Side-chain preferences of an antibody Fv modelled against an Enterococcus KTSC domain-containing protein

The starting design is an antibody Fv, made of VH and VL domains, that sits against a KTSC domain-containing protein from Enterococcus, mainly through its VH loops. All structures and binding effects described here are model predictions, and experiments might show otherwise.

Target sequence: MRMTPVKSSFLSAFGYDRDSKELCVVFPSGAYTHSGVPQNIYEGLSTAQSKDFFYRRHIAQYPIRKEN

Starting design: VH: QVQLVQSEAEVKKPGSSVKVSCKASGGTFSSNVVSWVRQAPGQGLEWMGGIFALFGDANYAQKFQGRVTITADKSTSTAYMELSSLRSEDTAVYYCARESDDLSELSGFTLAYWGQGTLVTVSS VL: DIQMTQSPSSLSASVGDRVTITCRASQSINNYLNWYQQKPGKAPKLLIYAASNLQSGVPSRFSGSGSGTDFTLTISSLQPEDFATYYCQQSKNFPLTFGQGTKVEIK

This is the structural model for those sequences.
Amino acid sequence: MRMTPVKSSFLSAFGYDRDSKELCVVFPSGAYTHSGVPQNIYEGLSTAQSKDFFYRRHIAQYPIRKEN
Amino acid sequence: QVQLVQSEAEVKKPGSSVKVSCKASGGTFSSNVVSWVRQAPGQGLEWMGGIFALFGDANYAQKFQGRVTITADKSTSTAYMELSSLRSEDTAVYYCARESDDLSELSGFTLAYWGQGTLVTVSS
Amino acid sequence: DIQMTQSPSSLSASVGDRVTITCRASQSINNYLNWYQQKPGKAPKLLIYAASNLQSGVPSRFSGSGSGTDFTLTISSLQPEDFATYYCQQSKNFPLTFGQGTKVEIK
């Protein structure tokens, strides 16, 4: 999965796998993976003016696991 | 309606610490950022830091880095701010404030809801 | 850090006057600019977000304008209850920063 760096208040990187519909995000506390994320939601994050805000409102609700 | 209720006023001695609580009701706690803002008597507003409650990640203003710790307890919908090594210039009203669920992404980190404030007095 | 400078620091005006308060950012903040009203002994209250959007429950005599670095809060017809201190705040980046405040006194 290719990770895109982000310059923001909390989120530092994200990546998306179109086949698995998984979105990986990196925060100061670690890396997390959301399941069942539609491609249009990933595209919304990619183009958002505030990626921190977009994440909190549109992505945080998807099922999540913490990566080791 | 989102409400933020803060702990009561405190009087502290120089060199001690204070921990102020901010209990949220209404709205979604875990997916929001809670900020702490202080105001010394007769002075303006000063942002101290904020926490993303979902992961417990905090960000601090450089001035307070090393003296302030902001935490959150999702099970009680409560944020905390602890300020250590208190000095007389730390005498202020300390506010918690929270972004709105309803605002657009163009609003950024807008502080739509405010607690009632907690007066912390540091006197020798 | 983004510094916010308000002008004037204080003003006196009569009921019915048009009042204008300005706020300048040290670098572009696009439209990530909020205005707050604070009365003595009370918490700040959000008036305007995203430079020009009126918060719910705020009277229509309040308006905001500007983008980039220069912003204005206008009270079209000052009322007795508008006696307060007004703060601008950039909401684009941490650390969040406020203007020093403008105290509005009613004659």

Numbering runs sequentially along each chain and follows no antibody scheme. Binder residues and swaps are marked VH or VL, and unmarked residues belong to the target.

In CDR-H2, VH Phe52 and Phe55 cover a largely aromatic patch formed by Phe10, Phe27, Tyr32, Tyr55 and Ile64, while VH Asp57 hydrogen-bonds to Ser29. On a neighbouring target helix, Arg56 and Arg57 form salt bridges with VH Glu99 of CDR-H3, and Arg57 also hydrogen-bonds to VH Asn32 and the backbones of VH Ser31 and Ser100. At the margins, VL Tyr32 meets Gln49 and VL Phe94 meets Ser9 and Phe10. Each mutant is built on and compared with the reference, meaning the best design so far.

(1) Of the reference and the VH Asp57Phe mutant, the better predicted binder is the reference, by a wide margin. The CDR-H2 aspartate lies against Phe10, Pro28 and Ser29, hydrogen-bonding to both the side chain and backbone of the serine. The mutant cannot be placed reliably on the target. A phenyl ring offers no such bonds and may be too bulky for this loop.

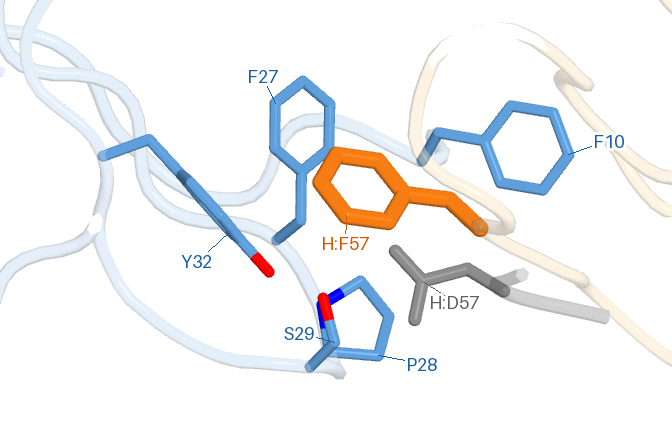
VH Asp57Phe near Phe10, Pro28 and Ser29, with the old side chain gray, the new one orange and target residues blue. Here and below, any dashes link polar atoms that lie close in one sampled model; a bond that most other predictions lack is treated as absent in the text.

(2) For VH Val33Tyr/Phe52Leu, predicted affinity falls far below that of the reference. VH Val33 in CDR-H1 touches Phe10 and Arg56, and VH Phe52 touches these along with Phe27 and Tyr55. No dependable binding mode emerges for the mutant. Tyrosine may crowd the site while leucine underfills it, but this pair alone cannot separate the effects.

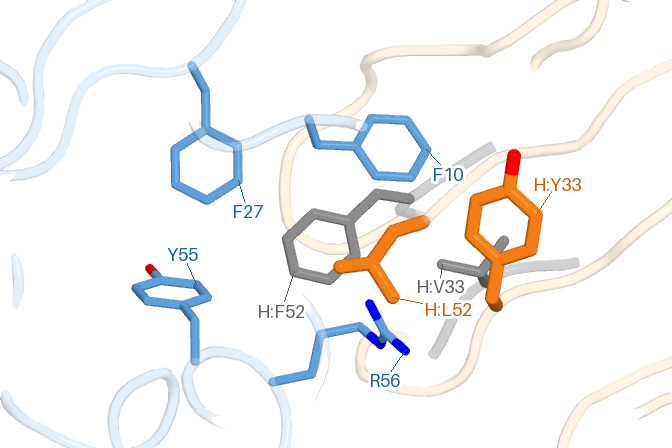
VH Val33Tyr/Phe52Leu laid onto the earlier design's pose, with Phe10, Phe27, Tyr55 and Arg56.

(3) Our calculations indicate that VH Phe52Gly/Phe55Ile/Asp57Glu strongly disfavors complex formation. The swaps remove both CDR-H2 rings from the aromatic patch and lengthen the acid that reaches Ser29. The mutant's position is uncertain, so lost hydrophobic burial is only a plausible explanation.

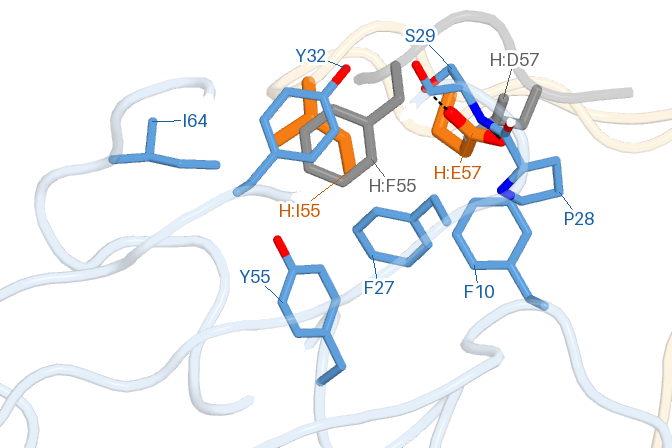
VH Phe55Ile and Asp57Glu near Phe10, Phe27, Ser29, Tyr32 and Tyr55.

(4) VH Asn59Lys is predicted to be favorable for binding. Like the asparagine, this CDR-H2 lysine hydrogen-bonds to the backbone of Ser9 and rests against Phe10. Its long aliphatic stem and terminal amine suit both roles, although the unchanged contacts do not explain the gain. This mutant becomes the reference.

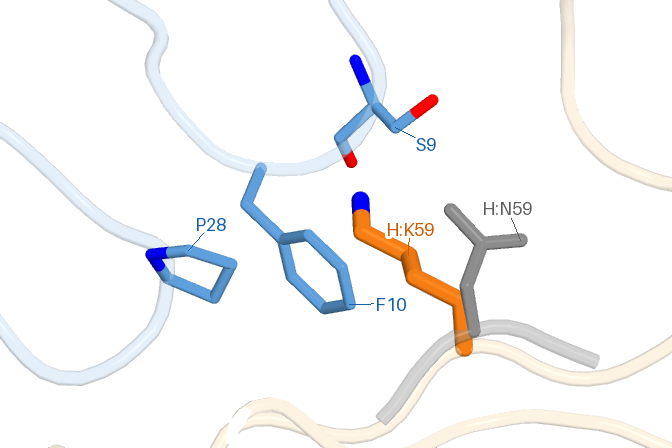
VH Asn59Lys beside Ser9, Phe10 and Pro28.

(5) Between the reference and the mutant combining VH Ser31Ala/Ile51Gln with VL Tyr32Phe, the reference is expected to bind better. VH Ala31 loses the backbone hydrogen bond to Arg57 and only grazes Arg56, while VH Gln51 gives up a marginal contact with Phe10. VL Phe32 still leans on Gln49 but lacks the hydroxyl to bond with it. Either lost hydrogen bond could contribute.

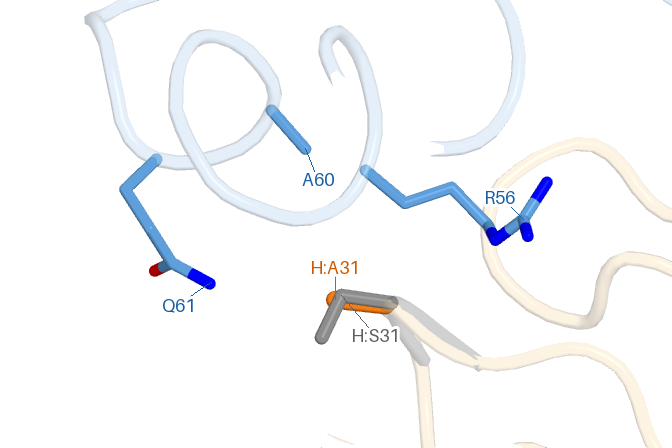
VH Ser31Ala with Arg56, Ala60 and Gln61.

(6) With VH Asn32Trp/Phe55Trp/Ser107Asn, computed affinity is greatly diminished. In the reference, VH Asn32 bonds to Arg57, VH Phe55 contacts Phe27, Tyr32, Tyr55 and Ile64, and VH Ser107 in CDR-H3 brushes Phe53. The mutant finds no trustworthy placement, perhaps because one or both indoles are too large for their sites.

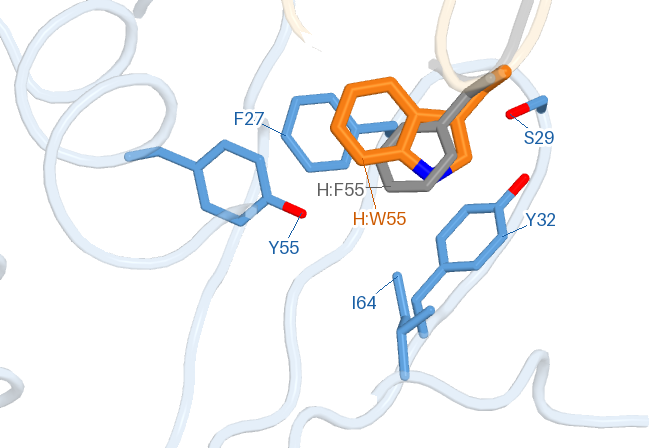
VH Phe55Trp beside Phe27, Tyr32, Tyr55 and Ile64.

(7) The calculations suggest that VH Ser31Asn/Ala112Gly favors complex formation. VH Asn31 keeps the backbone bond to Arg57, and VH position 112 in CDR-H3 has no lasting target contact before or after. VH Arg98 now approaches the like-charged Arg57, which would ordinarily be a cost, so the contacts leave the improvement unexplained. Both swaps are carried into the new reference.

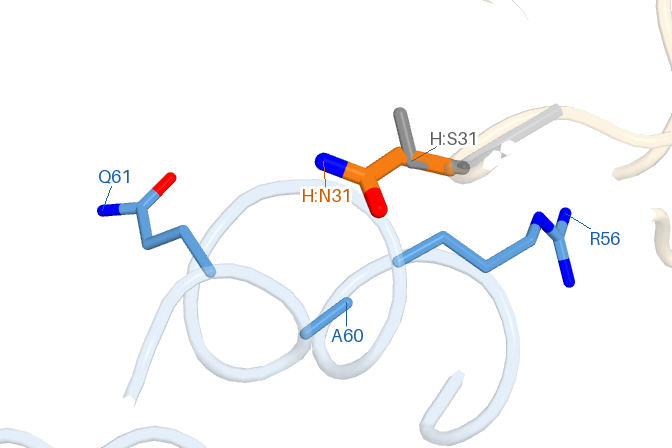
VH Ser31Asn with Arg56, Ala60 and Gln61.

(8) VH Phe52Leu, on its own, is predicted to be unfavorable for binding. Leucine retains Phe10 and Arg56 but no longer reaches Phe27 or Tyr55. CDR-H1 is also affected: the VH Asn31 backbone bond moves from Arg57 to Arg56, VH Asn32 releases Arg57, and VH Val33 loses Arg56. The ring therefore seems both to fill the patch and to keep the adjacent loop in register.

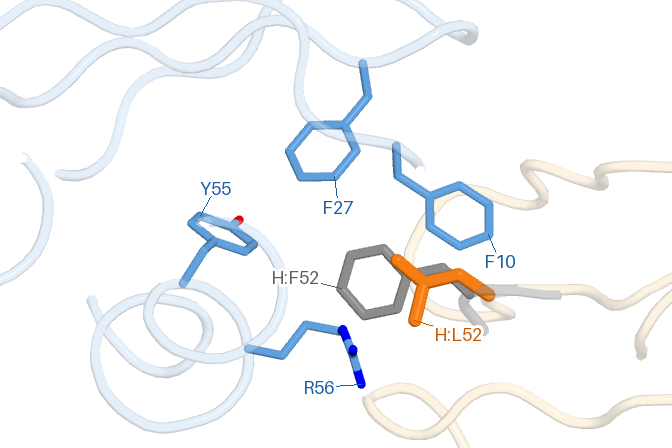
VH Phe52Leu among Phe10, Phe27, Tyr55 and Arg56.

(9) Of the reference and the VH Ala58Gly mutant, the stronger modelled binder is the reference. Both residues have only a glancing contact with Phe10, so the contacts do not account for the loss. Glycine may loosen the CDR-H2 backbone between VH Asp57 and Lys59, each of which bonds to the target.

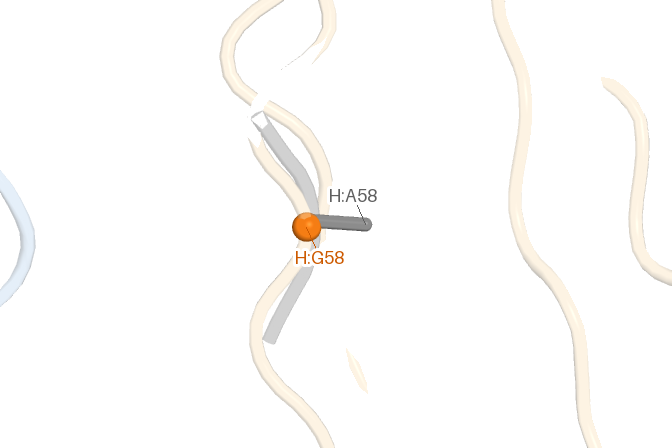
VH Ala58Gly, with no target residue close enough to be drawn.

(10) For VH Ser30Asn/Asp102Ser/Gly108Lys, predicted affinity improves over the reference. VH position 30 stays clear of the target, but in CDR-H3, VH Ser102 gains a backbone hydrogen bond to Arg57 and VH Lys108 settles against Phe53, both partners previously only skimmed. VH Leu103 now contacts Arg57 and VH Glu105 contacts Ser50. VH Arg98 no longer sits close to Arg57, though VH Glu99 loses some packing with Arg56. A closer fit of CDR-H3 along the helix is the likely cause, with no single swap isolated, and the triple mutant becomes the reference.

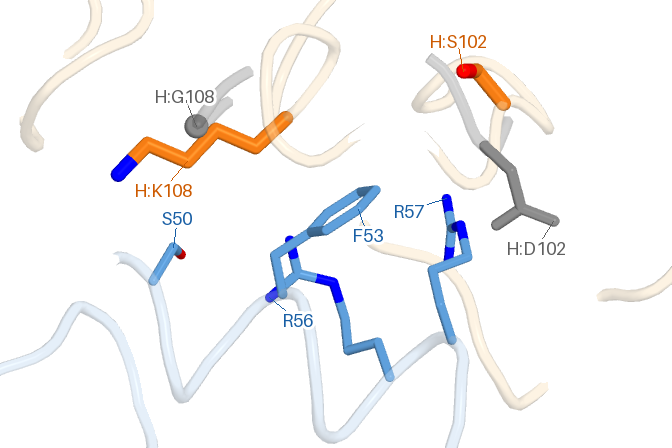
VH Asp102Ser and Gly108Lys with Ser50, Phe53, Arg56 and Arg57.

(11) Our calculations indicate that VH Asn32Tyr/Leu54Lys/Ser100Asp markedly disfavors complex formation. VH Lys54 in CDR-H2 lies against Ala60 and bonds to its backbone, where leucine only grazed Tyr55 and Ala60. However, VH Tyr32 and Asp100 both disengage from Arg57, and VH Asn31 loses its bond there too. An added acid evidently does not guarantee a salt bridge, and the broken network probably outweighs the new bond.

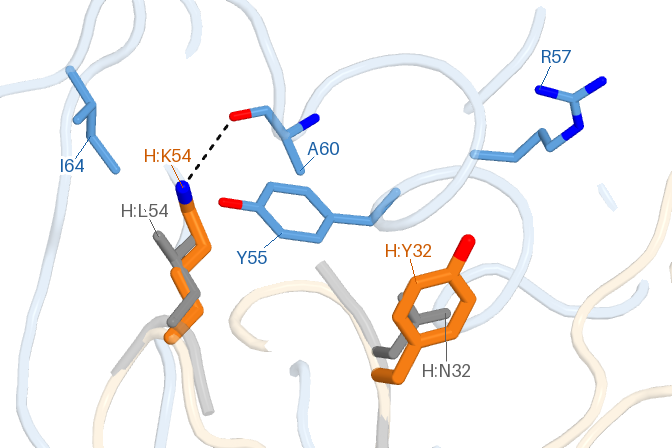
VH Asn32Tyr and Leu54Lys with Tyr55, Arg57, Ala60 and Ile64.

(12) VH Leu54Ile/Ser100Ala/Phe109Trp is computed to be highly unfavorable for binding. VH Ile54 and Ala100 make no sustained target contact, and VH Trp109 in CDR-H3 keeps Ser9 but exchanges Arg56 for Phe53. The bonds from VH positions 31, 32 and 100 to Arg57 disappear as VH Asn31 turns to Arg56. This resembles the CDR-H1 shift in mutant 8 and may underlie the loss.

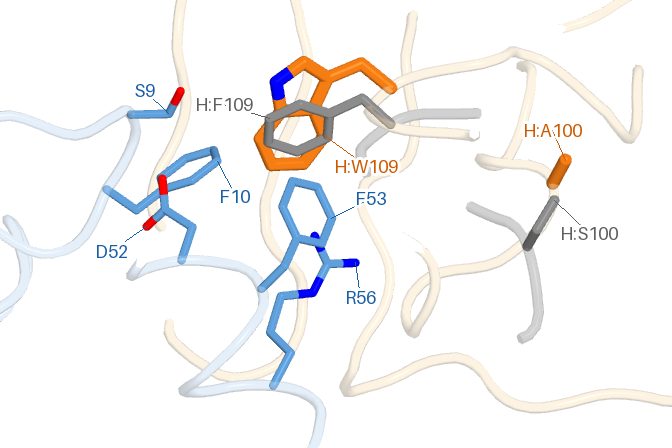
VH Ser100Ala and Phe109Trp with Ser9, Phe10, Asp52, Phe53 and Arg56.

(13) Comparing the reference with the VH Leu54Ile/Leu103Trp/Glu105Asn mutant, the reference is by far the better predicted binder. VH Ile54 only brushes Ala60, and VH Trp103 keeps Arg57 while adding His58. VH Glu105 lies against Gln49, Ser50 and Phe53 and bonds to the Ser50 backbone, whereas the shorter asparagine merely skims this surface. That lost reach is a plausible cause, though the other swaps may share in it.

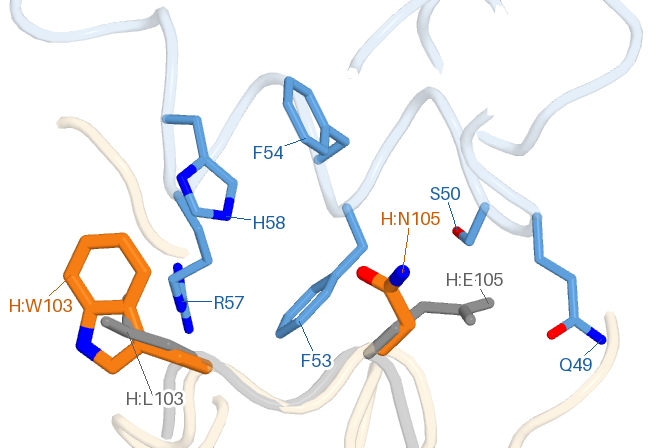
VH Leu103Trp and Glu105Asn with Gln49, Ser50, Phe53, Arg57 and His58.

(14) With VH Asn31Trp/Glu105Gln/Ser107Trp, expected affinity drops sharply. VH Trp31 contacts Gln61, and its backbone bonds to Arg56 in place of Arg57. VH Gln105 leaves the target, VH Trp107 touches Gln49, Ser50 and Phe53 only lightly, and VH Ser102 loses Arg57. Glutamine is as long as glutamate, so charge may matter too at VH position 105, unless the neighbouring tryptophan displaces it.

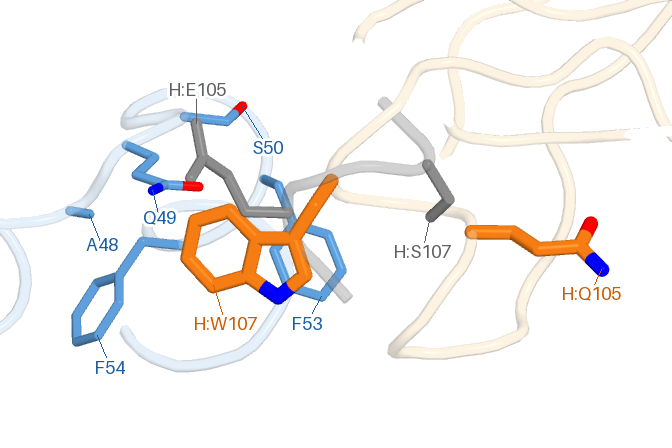
VH Glu105Gln and Ser107Trp, with the old binder laid onto the new pose, near Gln49, Ser50 and Phe53.

(15) The calculations suggest that VH Asn32Trp/Val33Glu strongly disfavors complex formation. These CDR-H1 swaps replace a small hydrogen-bonding partner of Arg57 with an indole and put a charge where valine meets Phe10 and Arg56. The model cannot settle on a placement, so crowding and charge burial remain conjectures.

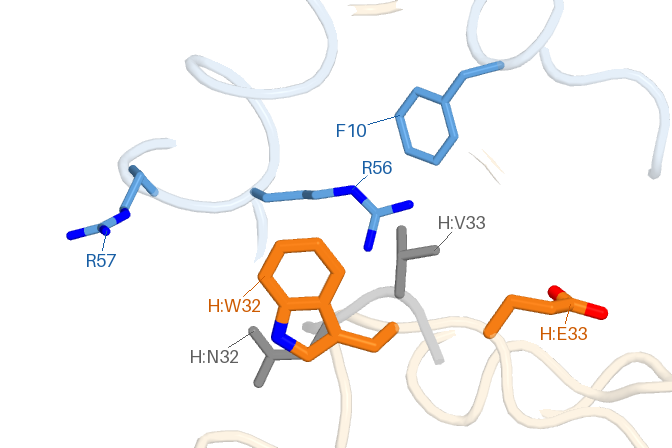
VH Asn32Trp/Val33Glu with Phe10, Arg56 and Arg57.

(16) VH Phe55Leu/Lys108Tyr is predicted to be very unfavorable for binding. VH Leu55 holds Phe27 and Tyr32 but loses Tyr55 and Ile64. VH Tyr108 leaves Phe53 for Asp52 and Arg56, hydrogen-bonding to the latter. VH Asn31 again turns to Arg56, and both it and VH Asn32 release Arg57. The new bonds apparently cannot make up for these losses and the thinner cover of the aromatic patch.

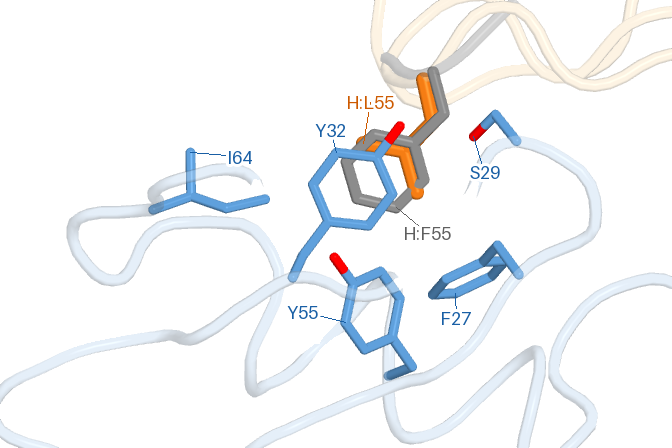
VH Phe55Leu beside Phe27, Tyr32, Tyr55 and Ile64.

(17) Of the reference and the VH Leu54Lys mutant, neither is clearly the better predicted binder. Lysine again lies against Ala60 and bonds to its backbone, replacing the light contacts of leucine, but the bond may only repay the cost of desolvating and ordering a flexible side chain. This suggests that the loss in mutant 11 arises mainly from its other swaps. The reference is kept.

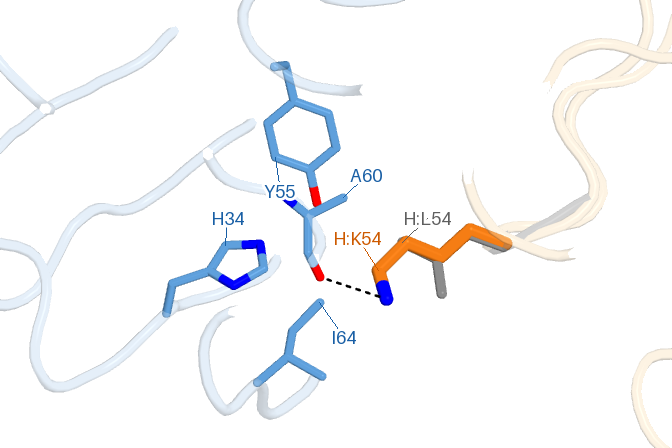
VH Leu54Lys with His34, Tyr55, Ala60 and Ile64.

The best design overall is mutant 10, which carries VH Ser30Asn/Ser31Asn/Asn59Lys/Asp102Ser/Gly108Lys/Ala112Gly. It is predicted to bind far better than the starting design, and its interface is modelled with confidence.

Final design: VH: QVQLVQSEAEVKKPGSSVKVSCKASGGTFNNNVVSWVRQAPGQGLEWMGGIFALFGDAKYAQKFQGRVTITADKSTSTAYMELSSLRSEDTAVYYCARESDSLSELSKFTLGYWGQGTLVTVSS VL: DIQMTQSPSSLSASVGDRVTITCRASQSINNYLNWYQQKPGKAPKLLIYAASNLQSGVPSRFSGSGSGTDFTLTISSLQPEDFATYYCQQSKNFPLTFGQGTKVEIK

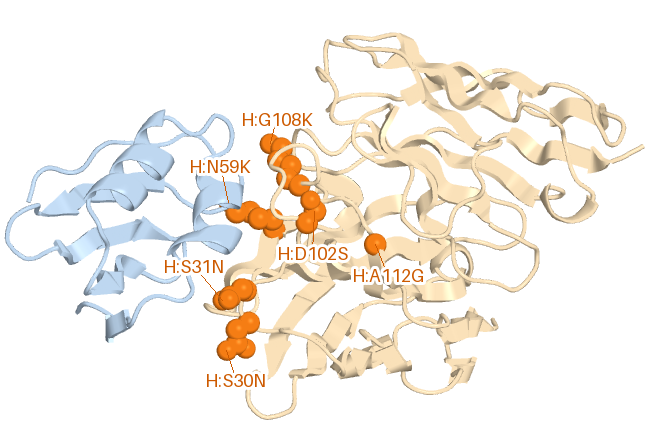
The whole final complex, with the target pale blue, the binder pale orange and side chains that differ from the start as orange spheres.

Against this target, the predictions favor a CDR-H2 that covers the aromatic patch with phenylalanine at VH position 52 and, on the evidence of combined swaps only, at VH position 55. Around these rings, they favor a compact VH Val33 against Phe10 and Arg56, a short polar VH Asp57 for Ser29, alanine over glycine at VH position 58, and lysine at VH position 59 for Ser9 and Phe10. VH position 54 accepts leucine or lysine about equally.

Along the helix, the predictions favor surrounding Arg57 with hydrogen bonds from VH Asn32 and the backbones of VH Asn31, Ser100 and Ser102, all small polar residues, while VH Glu99 pairs with both arginines. The long side chains of VH Glu105 and Lys108 cover Phe53, and VH Phe109 and VL Phe94 flank Ser9. The changes to avoid are shrinking the CDR-H2 rings, putting a ring at VH position 57, and drawing CDR-H1 away from Arg57. Large aromatics at VH positions 31 to 33 and tryptophans in CDR-H3 also warrant caution: they appear only alongside other swaps, but every such mutant is predicted to bind far worse.